# An antibody Fv against an ArsR family regulator

The target is a bacterial ArsR family transcriptional regulator.

Target sequence: MNKGELRLVTFFKLLGDESKFKIVSALKNGEKCVCVIYKELGLDQTLVSHHLSALKKIGLINGRKTGRWVYYSLNKGAFKEIEDIYGDILGVKSMKEVQSINCADKD

Starting Fv, numbered sequentially along each chain: VH: EVQLVESGGGLVQPGGSLRLSCAASGFTLSDYDMHWVRQATGKGLEWVSGIDDGDKPSYPDSVKGRFTISRENAKNSLYLQMNSLRAGDTAVYYCAREDFDDGQPDWGKEVWGQGTTVTVSS VL: DIQMTQSPSTLSASVGDRVTITCRASQSVYSFLAWYQQKPGKAPKLLIYKASNLESGVPSRFSGSGSGTEFTLTISSLQPDDFATYYCKQDLDPWTFGQGTKVEIK

All structures and binding effects here were computed rather than measured, so they may be mistaken.

## CDR-H3 and the light-chain loops

We began with F100W/D102P/W107Q in VH CDR-H3. F100 rested on target L6, D102 grazed target I58, and W107 had no lasting contact. Predicted affinity was higher, and this candidate became the template. W100 now covered target K3 and L6, and P102 met L6. VH G103 gained a backbone hydrogen bond with target I58, VH P105 lay against target R7, and VL K50 formed a salt bridge with target E81. A broader ring and a stiffer loop may both have helped.

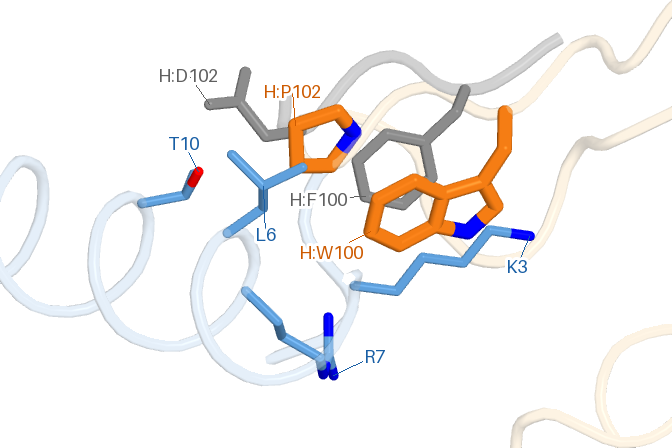
VH D102P and F100W beside target K3, L6, R7 and T10, with old side chains gray, new ones orange and target residues blue. The close-ups each come from a single predicted structure, whose polar contacts are dashed; the description keeps to bonds found in a majority of the models.

Next came VH W100M with VL F32L, replacing the tryptophan on target K3 and L6 and the phenylalanine on target K3 and G4. Predicted binding was far weaker, and the complex could not be modelled reliably. Perhaps aliphatic side chains could not replace the flat rings around K3, although either edit could have been responsible.

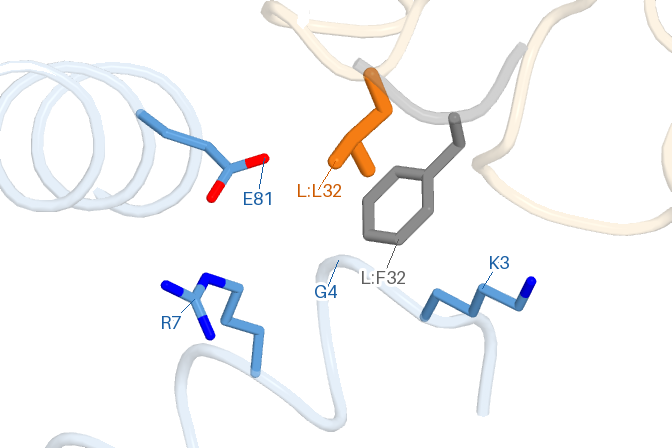
VL F32L near target K3, G4, R7 and E81.

VL N53S changed a CDR-L2 residue that made no regular contact with the target. The candidate had higher predicted affinity and became the template. The serine also stayed clear, but VH W100 and P102 both reached target R7, with P102 adding a backbone hydrogen bond. Any benefit was presumably indirect, and the contacts did not show how it arose.

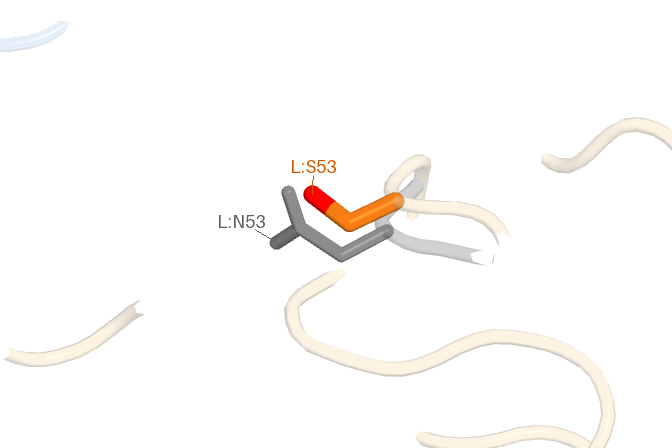
VL N53S, with no target residue close enough to draw.

Then we had VH D53T/G103W/K109G. D53, in CDR-H2, and K109 were away from the interface, while G103 made that backbone hydrogen bond with target I58. Predicted binding was stronger, so all three edits were carried forward. W103 spread across target T10, K13, L14 and I58, although the recent R7 contacts disappeared. Burying this largely nonpolar helical surface was the likeliest gain, but the two accompanying edits may have contributed.

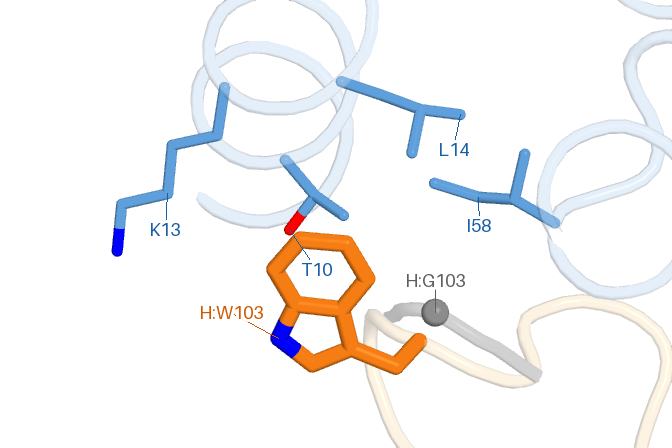
VH G103W with target T10, K13, L14 and I58.

## CDR-L1, CDR-L3 and the surface around target K3

The following candidate combined VH P102Y with VL Y30N/S31R. P102 sat on target L6. In CDR-L1, Y30 lay along target E81, D84, I85 and D88, hydrogen bonding to D88, and S31 hydrogen bonded to E81. Predicted affinity fell a long way. Y102 found no stable contact, and VH W100 lost target L6. N30 kept only I85 and the D88 bond, while R31 exchanged the E81 bonds for a salt bridge with D84. An arginine looks natural beside an acidic helix, but it apparently could not make up for the lost packing.

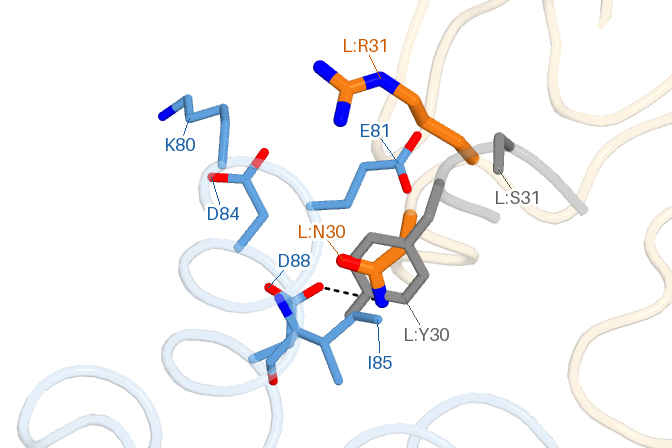
VL Y30N and S31R beside target K80, E81, D84, I85 and D88.

VH W103F with VL Y30G/L92H touched three regions: W103 on the target's T10 to L14 patch, Y30 on its acidic helix, and CDR-L3 L92, which contacted target N2 and K3 and bonded to the K3 backbone. The result was much weaker predicted binding, with no trustworthy placement of the Fv. Shrinking two aromatic side chains at once probably removed too much contact surface.

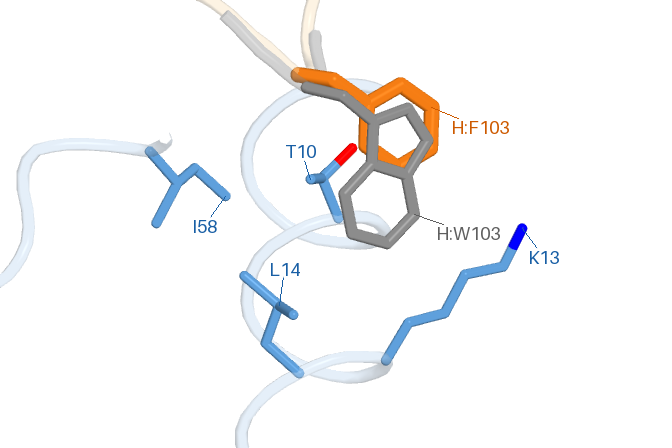
VH W103F near target T10, K13, L14 and I58.

Within CDR-L3 we then tried VL D91V/L92R. D91 lay against target K3 and formed a salt bridge with it, next to L92 on N2 and K3. Predicted affinity was lower. V91 still touched K3, and both new residues made backbone hydrogen bonds to it, but the salt bridge and the packing from position 92 were gone. Removing an acid and adding a base probably made the site less welcoming to a lysine.

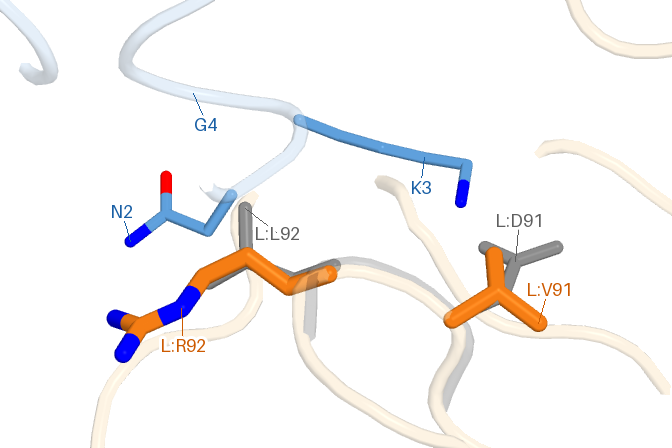
VL L92R and D91V beside target N2, K3 and G4.

VH W100F restored the original residue where tryptophan covered target K3 and L6. Predicted binding weakened. Phenylalanine touched the same two residues, while VH W103 lost target I58 and VL F32 gained target G4. This single edit showed a preference for tryptophan here, plausibly because its larger ring covered the same partners more fully.

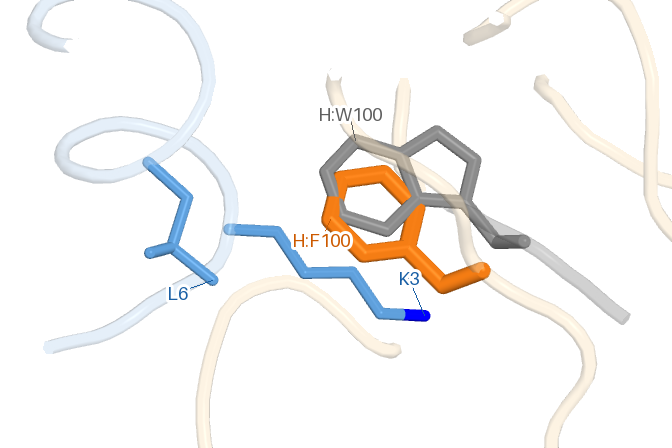
VH W100F against target K3 and L6.

## CDR-H2, VH position 98 and the acidic helix

VH D55G removed a CDR-H2 aspartate that did not engage the target. Predicted affinity was essentially unchanged, and we kept the template. The glycine made no steady contact either, consistent with a position that contributed little.

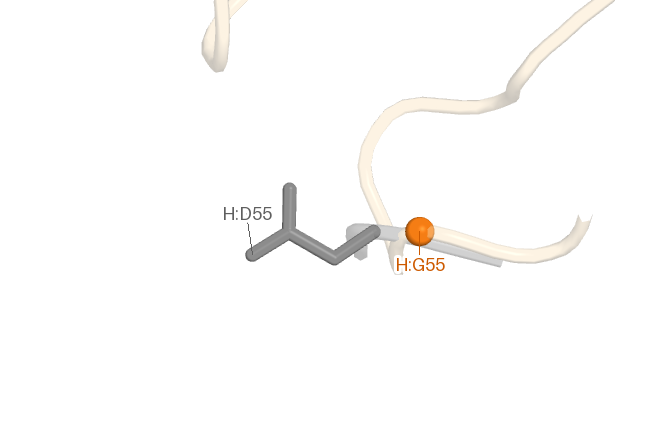
VH D55G, with no target residue within drawing range.

Next was VH E98M with VL Y30H. E98 formed a salt bridge with target K3, and Y30 spanned the helix from target E81 to D88. This candidate was predicted to bind far more weakly, and its position on the target was uncertain. Methionine cannot pair with a charge and histidine is shorter than tyrosine, so both sites may have suffered.

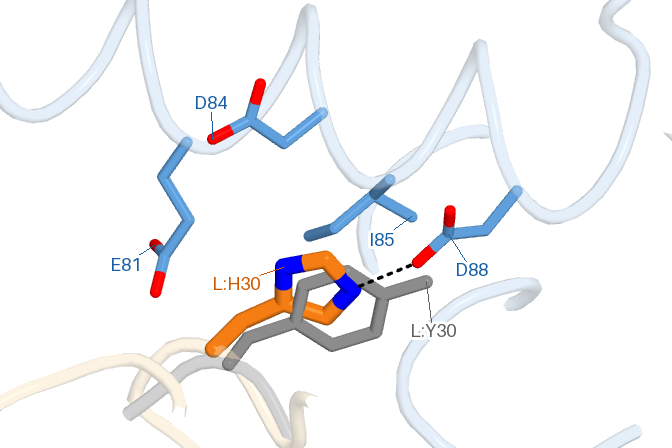
VL Y30H beside target E81, D84, I85 and D88.

VL Y30P/S31D/F32I rewrote a stretch of CDR-L1: the tyrosine on the acidic helix, the serine bonded to target E81, and the phenylalanine on target K3. Predicted affinity dropped sharply, and no dependable complex emerged. Two rings were lost, proline may have distorted the loop, and the aspartate would probably have faced the like charge of E81.

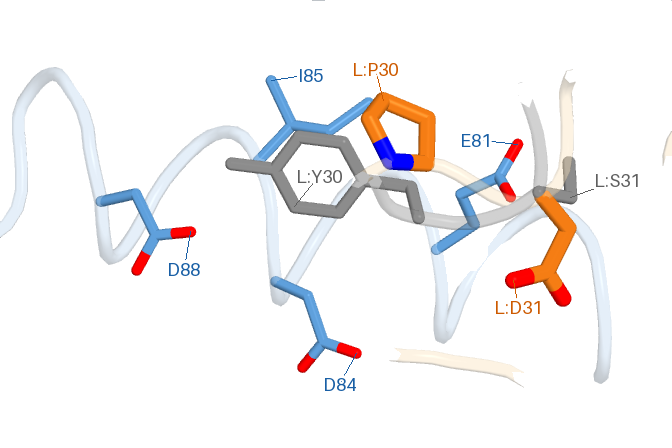
VL Y30P and S31D, laid onto the earlier design's pose, near target E81, D84, I85 and D88.

We then came to VH E98W with VL Y30W/L92N, altering the salt bridge to target K3, the tyrosine along the acidic helix, and the leucine on target N2 and K3. Predicted binding was much weaker. W30 actually kept all of the tyrosine's partners and added target G4 and I89, while N92 bonded to the backbone of K3 and G4. But W98 merely leaned on K3, and VH P102 and W103 lost target L6 and I58, respectively. The missing charge pair was a plausible cost, though the combined edits left that open.

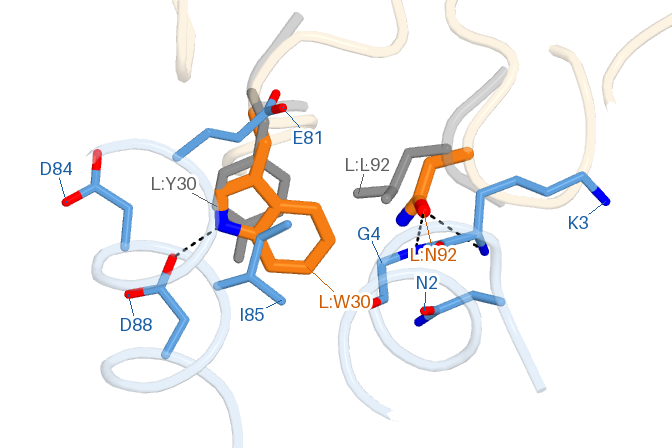
VL Y30W and L92N among target N2, K3, G4, E81, D84, I85 and D88.

## CDR-H3 and CDR-L2

VH W100Q/W103F with VL D91W replaced the tryptophan on target K3 and L6, the tryptophan on target T10, K13, L14 and I58, and the aspartate paired with K3. Lower predicted affinity followed. Q100 had no persistent contact, and F103 shifted to L6, R7 and I58, leaving the T10 to L14 patch. W91 touched K3, which found a new salt bridge with VH D33. That pairing apparently did not compensate for the ground lost by CDR-H3.

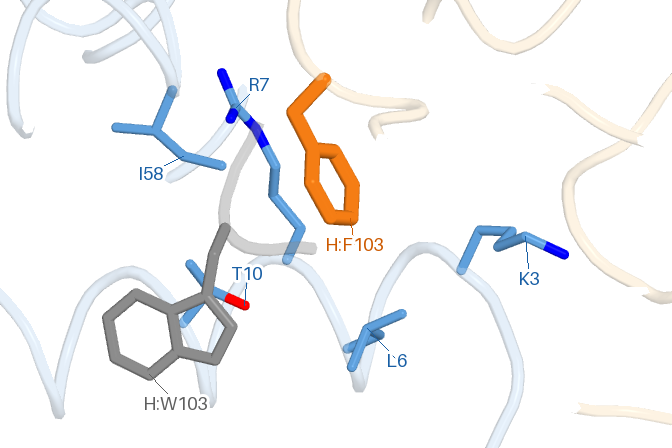
VH W103F, with the old binder laid onto the new pose, near target K3, L6, R7, T10 and I58.

VL E55Q neutralized a CDR-L2 residue with no sustained target contact. Predicted binding stayed about level, and the template stood. Glutamine likewise remained out of contact, suggesting that this charge mattered little.

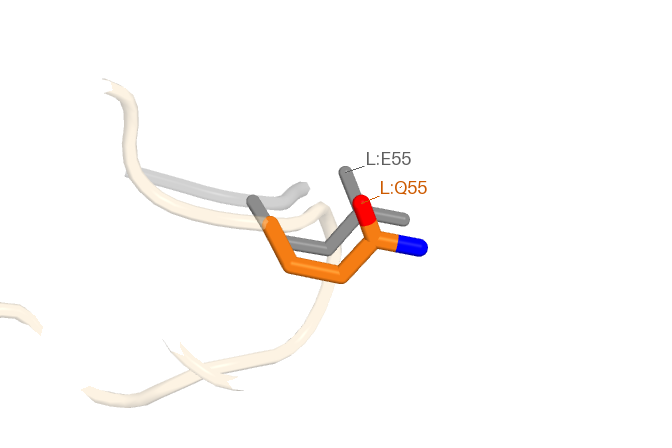
VL E55Q, with no target residue near enough to show.

VH P105V/D106P moved a proline one step along CDR-H3. P105 lay on target R7 and I58, and D106 only brushed target G59. Predicted affinity rose, and both edits were kept. V105 formed a backbone hydrogen bond with target K57, while P106 stayed off the target. VH W100 regained R7 and VL F32 regained G4, although VH P102 lost L6, VH W103 lost I58, and VL D91 no longer packed on K3. Valine has the backbone NH that proline lacks, which may have enabled the new bond, and P106 may have steadied the loop.

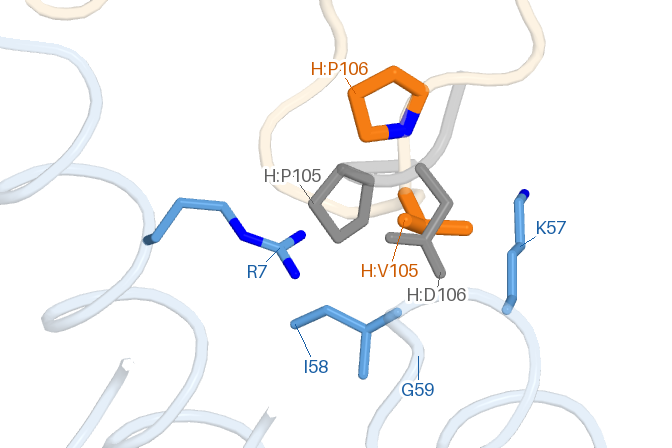
VH P105V and D106P near target R7, K57, I58 and G59.

## The whole interface

That last candidate was the best overall, with a confidently modelled interface and far higher predicted affinity than the start. It carried VH D53T/F100W/D102P/G103W/P105V/D106P/W107Q/K109G and VL N53S.

Final sequence: VH: EVQLVESGGGLVQPGGSLRLSCAASGFTLSDYDMHWVRQATGKGLEWVSGIDTGDKPSYPDSVKGRFTISRENAKNSLYLQMNSLRAGDTAVYYCAREDWDPWQVPQGGEVWGQGTTVTVSS VL: DIQMTQSPSTLSASVGDRVTITCRASQSVYSFLAWYQQKPGKAPKLLIYKASSLESGVPSRFSGSGSGTEFTLTISSLQPDDFATYYCKQDLDPWTFGQGTKVEIK

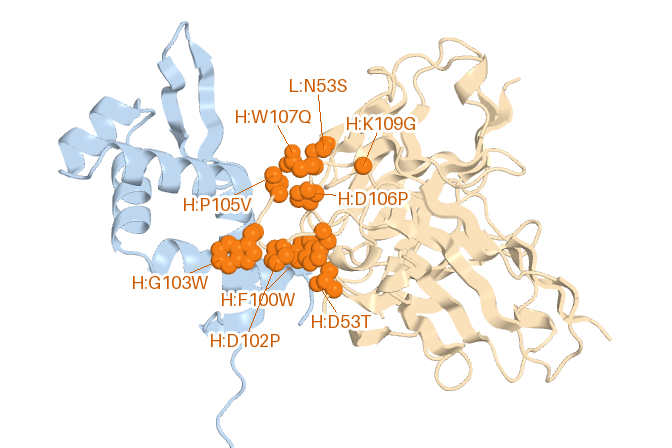
The final complex, with the target pale blue, the binder pale orange and side chains that differ from the start as orange spheres.

So what did this target want? The predictions favored surrounding target K3 with an acid at VH E98, aromatic rings at VH W100 and VL F32, and backbone hydrogen bonds at VL D91 and L92. They favored large rings on the neighbouring helical surface, with VH W100 on target L6 and R7 and VH W103 on target T10, K13 and L14. Of those two tryptophans, only W100 was tested alone. Beside target K57, they favored a CDR-H3 backbone able to hydrogen bond at position 105, with proline after it.

On the target's acidic helix, the favored pair was VL Y30, which combined packing along E81, D84, I85 and D88 with a bond to D88, and the small, neutral VL S31 bonded to E81. Every candidate that replaced Y30 had far weaker predicted binding, although each also carried other edits.

The predictions argued against shrinking these aromatic residues, removing the acids around target K3, or giving up established packing for a new salt bridge.